Side-chain replacements in a minibinder against a flagellar protein

The target was a flagellar protein from Bacillaceae. Its binding site was mostly helical, with exposed leucines and isoleucines among charged side chains and a loop at one end. The 71-residue binder lay against it mainly through its second and third helices. All structures and binding effects described here were computed, and none was measured.

Target sequence: MNVVLELLYVTNALAQLLREPIEKEKRDDVIEQVEVMLEKREQLLKHLPTMLTDEEKEMGKQLLVLDREVNRLLQQLKQQIQQDLKQIKQTKEAVDRYDDIYDSLAIDGMFYDKRR

Starting binder: MNELIRETIERLERHYRNAIDPTLEQFDRYIETAVMAFDDPDASPELTAGLFFAFLLAYGGPYKVFLRNYR

Here is the predicted structure of the unmutated complex.
């Protein structure tokens, strides 16, 4: 199994999903699919080799270019959601995202190992 | 080059730890660094793979958390 190739497939599927206009009645379903694809991507990253072959580097460059588009599309989706929340009613909600990222010891180990 | 790779990994780690989305300009700069690392024969193979890993992790995770909290 080539993890970088699998990452390309998942990320391309993510891009295809996000490129299409999203009807508001279907937006929750699209968001769920994005979550599944991002989760699959994270699972694949756990198996990324510690050294990349030349073939994997070339696929990696393609992935980086694709991620540029996907990141732009995700920012647009996030902005749309945030704008809709402002229209409904904004309450002082906690930013749960911060706590999940900050307290993960497993994440610390992953970054530390890759820096070496 | 290897010093730049290490610095970039540290910046990506901070984005991830602090749940701060990179700006589009920062994102482009991280991509440029990763491409240069892939093409530099003097770059450490392990640091280069680590940068690629860090980039992919730091960018995707915050969106997943954001979308989960929306629901």
């Amino acid at each position: 199994m080539n993890v970088v190739l699998e990452l390309l497939y998942v990320t391309n599927a993510l891009a295809q999903l996000l490129r299409e206009p999203i009807e508001k009645e279907k937006r929750d379903d699209v968001i769920e699919q994005v979550e599944v694809m991002l989760e699959k991507r994270e699972q694949l990253l756990k198996h990324l080799p510690t050294m990349l072959t030349d073939e994997e580097k070339e696929m990696g460059k393609q992935l980086l270019v694709l991620d540029r588009e996907v990141n732009r599309l995700l920012q647009q989706l996030k902005q749309q959601i945030q704008q809709d929340l402002k229209q409904i009613k904004q309450t002082k909600e906690a930013v749960d995202r911060y706590d999940d990222i900050y307290d993960s010891l497993a994440i610390d180990g992953m970054f530390y190992d890759k820096r070496r | 080059m290897n010093e730049l790779i290490r610095e970039t990994i540290e910046r990506l780690e901070r984005h991830y730890r602090n749940a701060i989305d990179p700006t589009l300009e920062q994102f482009d700069r991280y991509i440029e660094t990763a491409v240069m690392a892939f093409d530099d024969p003097d770059a450490s193979p392990e640091l280069t793979a680590g940068l690629f890993f860090a980039f992919l992790l730091a960018y995707g995770g915050p969106y997943k958390v954001f979308l989960r909290n929306y629901r």

Each design was made from the best one so far, called the template.

1. D28S/P45A replaced binder Asp28, which formed a salt bridge with target Arg68, and binder Pro45, which touched target Met51. I'd call the pair a heavy loser for predicted binding, and the template stayed. No reliable pose emerged, so neither replacement could be singled out.

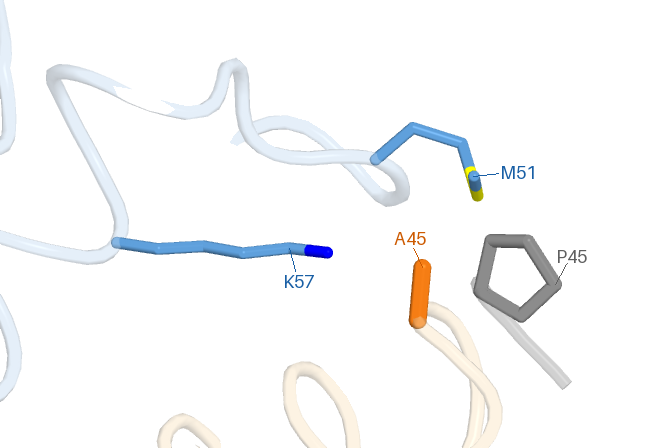
P45A, with the old side chain in gray, the new in orange, and target Met51 and Lys57 in blue. Each close-up shows one of several predicted models, with close polar atoms joined by dashes; the text counts only contacts that most of the models share.

2. F53K/Y59T replaced binder Phe53, against target Leu45 and Leu48, and binder Tyr59, against target Arg41, Asp67, Val70, Asn71 and Leu74. When both were applied, predicted binding went up, giving a new template. The lysine kept both leucine contacts and hydrogen-bonded to the backbone of target Leu45, while the threonine hydrogen-bonded to target Asp67. Either bond may have helped.

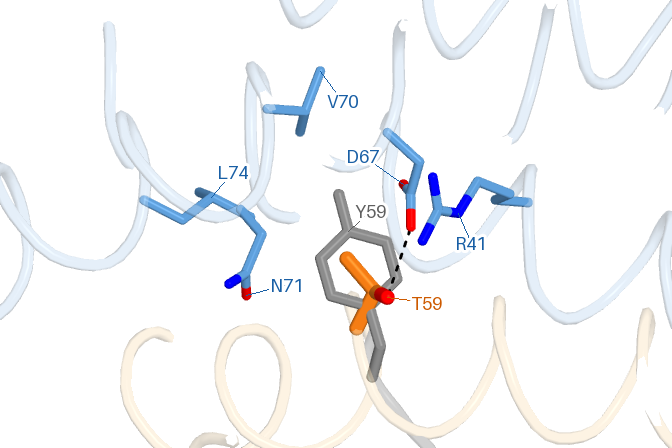
Y59T with target Arg41, Asp67, Val70, Asn71 and Leu74.

3. Y63Q replaced a tyrosine that touched target Leu74, Gln75 and Lys78 and hydrogen-bonded to that glutamine's backbone. The change seemed to do nothing to modelled binding and was dropped. Of those contacts only target Leu74 remained, suggesting the ring was dispensable.

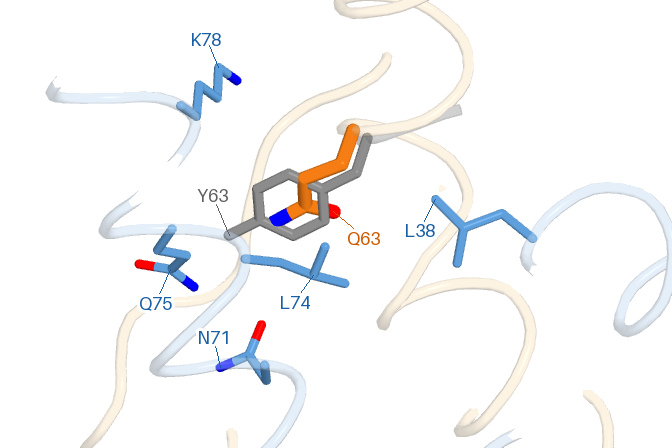
Y63Q with target Leu74, Gln75 and Lys78.

4. L57H replaced a leucine lying against target Glu42 and Leu45. Placed in the template, it seemed inconsequential for predicted binding and was not kept. Histidine touched only the target leucine, so the glutamate contact probably mattered little.

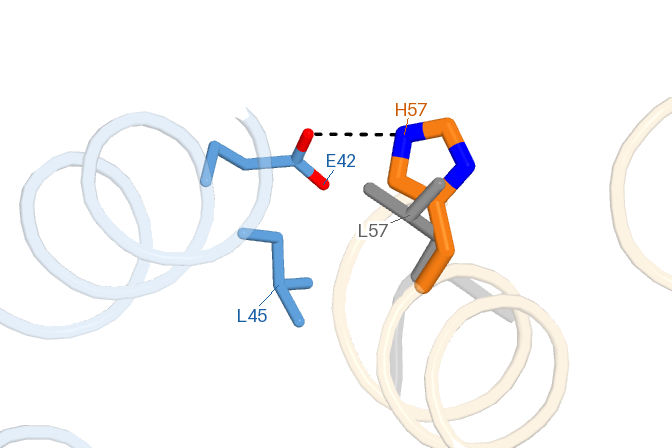
L57H with target Glu42 and Leu45.

5. A34I enlarged a second-helix alanine that touched target Leu64. My reading of the prediction was that it strengthened binding, and it joined the template. Isoleucine probably covered the same hydrophobic partner more fully. Binder Ala49 also gained contact with target Leu52.

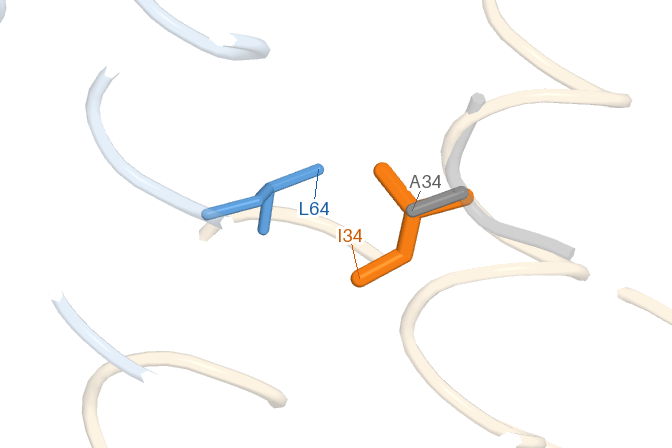
A34I with target Leu64.

6. The F38L variant replaced a second-helix ring resting on target Leu52, Lys57, Gly60 and Lys61. It was predicted to be neither stronger nor weaker, and the template stood. Leucine still reached both target lysines, which apparently sufficed.

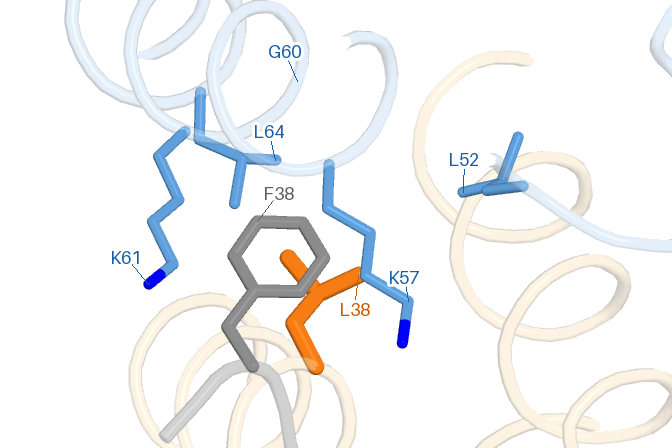
F38L with target Leu52, Lys57, Gly60 and Lys61.

7. Y16N/F52S replaced binder Tyr16, hydrogen-bonded from the first helix to target Glu42, and binder Phe52, nestled among target Leu48, Leu52, Gly60, Leu63 and Leu64. I'd call this a loser for predicted binding, and it was discarded. The pose shifted, asparagine made no lasting contact, and serine only grazed target Leu48. Emptying the leucine pocket was a likely cause, although neither replacement was tested alone.

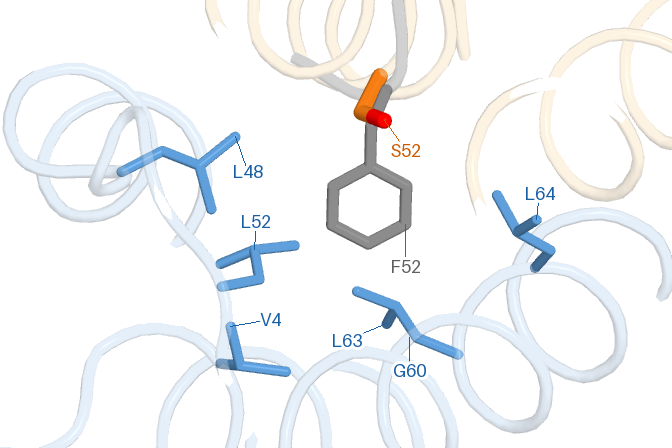
F52S with target Leu48, Leu52, Gly60, Leu63 and Leu64.

8. I34W replaced the isoleucine against target Leu64. When it was applied, computed binding went down sharply, so isoleucine stayed. Tryptophan reached target Gly60 and Lys61 as well, but binder Phe38 and Ala49 lost some packing and binder Lys53 lost its hydrogen bond. The large ring probably crowded its neighbors.

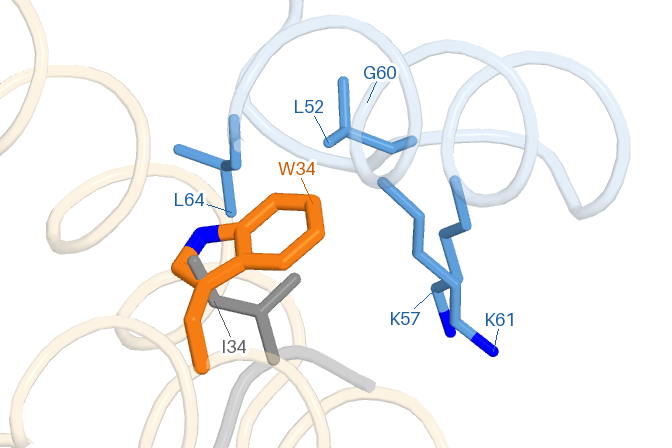
I34W with target Gly60, Lys61 and Leu64.

9. L24A/F66W replaced binder Leu24, touching target Arg72, and binder Phe66, against target Lys78, Ile81 and Gln82. The change seemed to do nothing to predicted binding and was set aside. Alanine had no stable contact, while tryptophan kept the old ring's partners. Both may have been tolerated, or their effects may have cancelled.

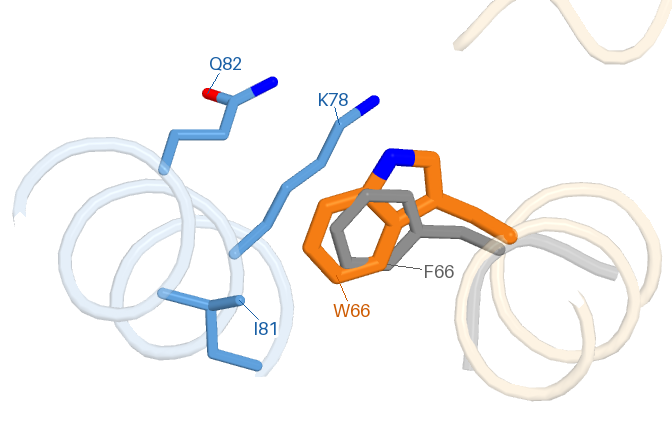
F66W with target Lys78, Ile81 and Gln82.

10. A49S added a hydroxyl to an alanine touching Thr50 and Leu52 in the target's loop. In the template it appeared inconsequential for modelled binding and was not adopted. Serine kept those contacts and hydrogen-bonded to the backbone of target Pro49, perhaps only repaying the cost of removing its hydroxyl from water.

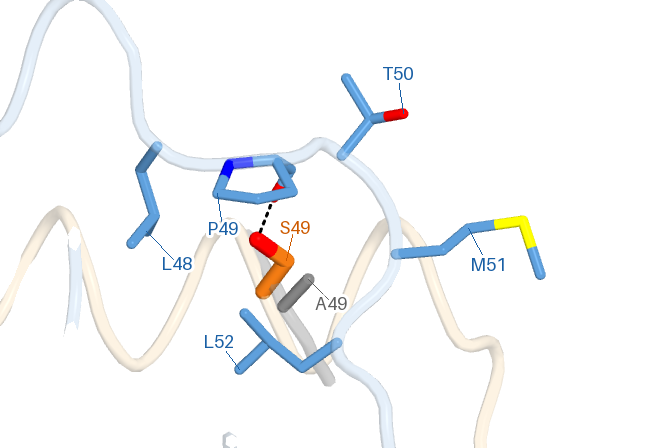
A49S with target Pro49, Thr50 and Leu52.

11. F27V shrank a second-helix residue lying across target Asp67, Arg68 and Asn71. My reading was that it strengthened predicted binding, and it was carried forward. Valine touched only the arginine, while binder Leu24 gained contacts with target Arg68 and Asn71. Removing the ring may have let the helix settle against this polar patch.

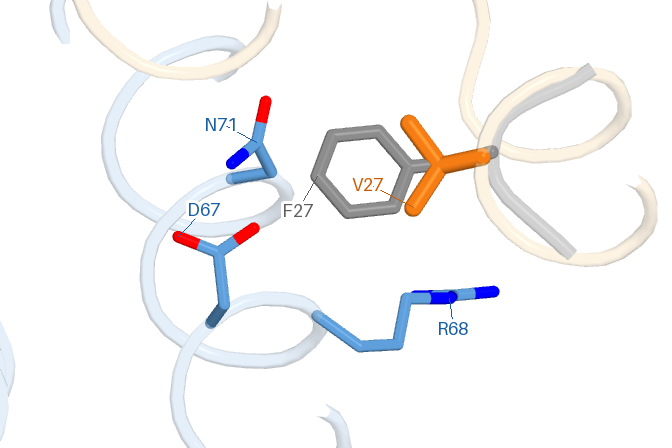
F27V with target Asp67, Arg68 and Asn71.

12. The L67I variant altered a third-helix leucine touching target Ile31 and Val34. It was computed to be neither stronger nor weaker, so leucine remained. Isoleucine kept both partners and added target Glu35, suggesting that either hydrophobic shape fitted.

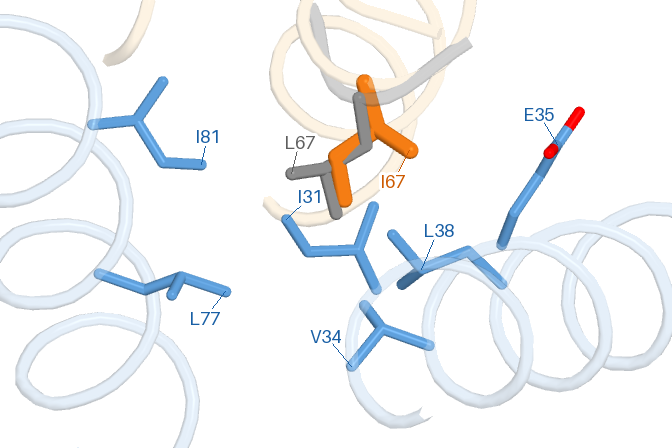
L67I with target Ile31, Val34 and Glu35.

13. V27D replaced the valine resting on target Arg68. I'd call it a loser for modelled binding, and valine stayed. Aspartate formed no salt bridge with that arginine and only brushed target Asn71, while binder Leu24 lost some packing. A charged group probably could not substitute for valine's nonpolar contact, especially near target Asp67.

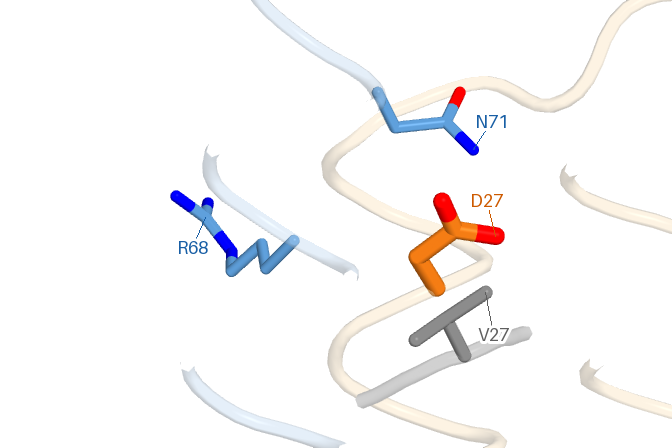
V27D with target Arg68 and Asn71.

14. R71Y replaced the binder's terminal arginine, which touched target Ile31 and Glu32 and formed a salt bridge with target Glu35. When it was applied, predicted binding stayed flat, and the template was retained. Tyrosine lay against target Asp28 instead, suggesting the bridge was not essential.

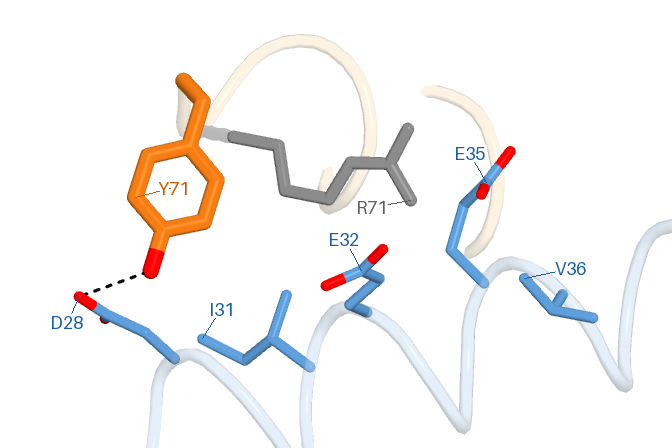
R71Y with target Asp28, Ile31, Glu32 and Glu35.

15. G61F replaced a third-helix glycine that scarcely reached target Glu42. The change seemed to do nothing to computed binding and was left out. Phenylalanine also only skimmed that glutamate, so the position probably lay at the interface's margin.

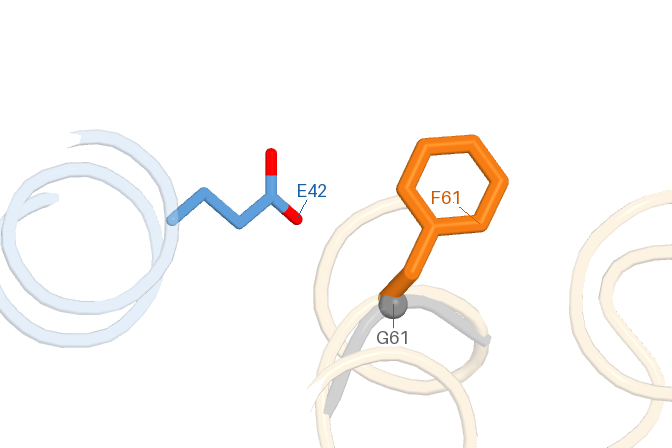
G61F with target Glu42, the old binder overlaid on the new pose.

16. D21E/T59I replaced Asp21 in a binder loop, salt-bridged to target Lys78, and binder Thr59, hydrogen-bonded to target Arg41, Asp67 and, through its own backbone, Asn71. The pair seemed inconsequential for predicted binding and was not kept. Glutamate preserved the bridge, while isoleucine touched target Asn71 without those hydrogen bonds. Either the bonds were dispensable or other contacts compensated.

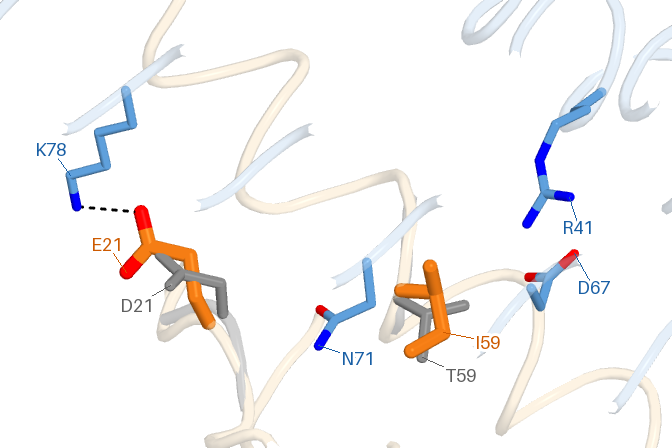
D21E/T59I with target Arg41, Asp67, Asn71 and Lys78.

17. L24E/T59A replaced binder Leu24, against target Arg68, Asn71, Arg72 and Gln75, and the same hydrogen-bonded threonine. My reading of the prediction was that it weakened binding, so the template stood. Glutamate only grazed target Arg72 and Gln75, and alanine kept just the backbone bond to target Asn71. Since designs 9 and 16 tolerated similar losses, the cause may have been the new charge, the small alanine, or both losses together.

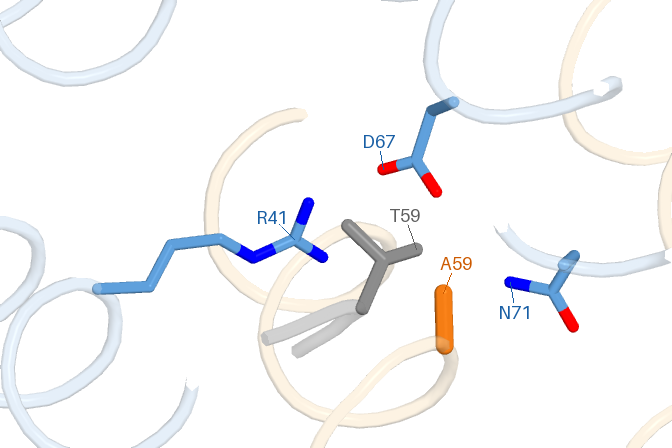
T59A with target Arg41, Asp67 and Asn71.

The best overall was design 11, carrying F27V/A34I/F53K/Y59T. It was predicted to bind far better than the start, with a confidently modelled interface.

Final binder: MNELIRETIERLERHYRNAIDPTLEQVDRYIETIVMAFDDPDASPELTAGLFKAFLLATGGPYKVFLRNYR

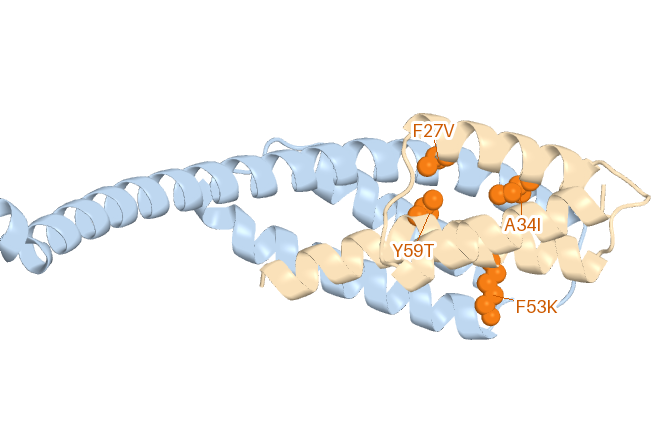
The final complex, with the target pale blue, the binder pale orange, and side chains differing from the start as orange spheres.

The predictions favored moderately sized hydrophobic side chains on the binder's second helix. Position 34, against target Leu64, preferred isoleucine to alanine and especially to tryptophan. Position 27, against target Arg68, preferred valine to phenylalanine or aspartate. On the third helix, they favored binder Lys53 and Thr59 together over the original aromatics, and keeping binder Phe52 in the target's leucine pocket. Binder positions 38, 49, 57, 61, 63, 67 and 71 tolerated the replacements tried without gaining from them.

The clearest things to avoid were excess bulk at binder position 34 and a negative charge at 27. Less certainly, because the replacements came in pairs, the predictions favored retaining binder Asp28 and its salt bridge along with Pro45, Tyr16 along with Phe52, and Leu24 along with Thr59.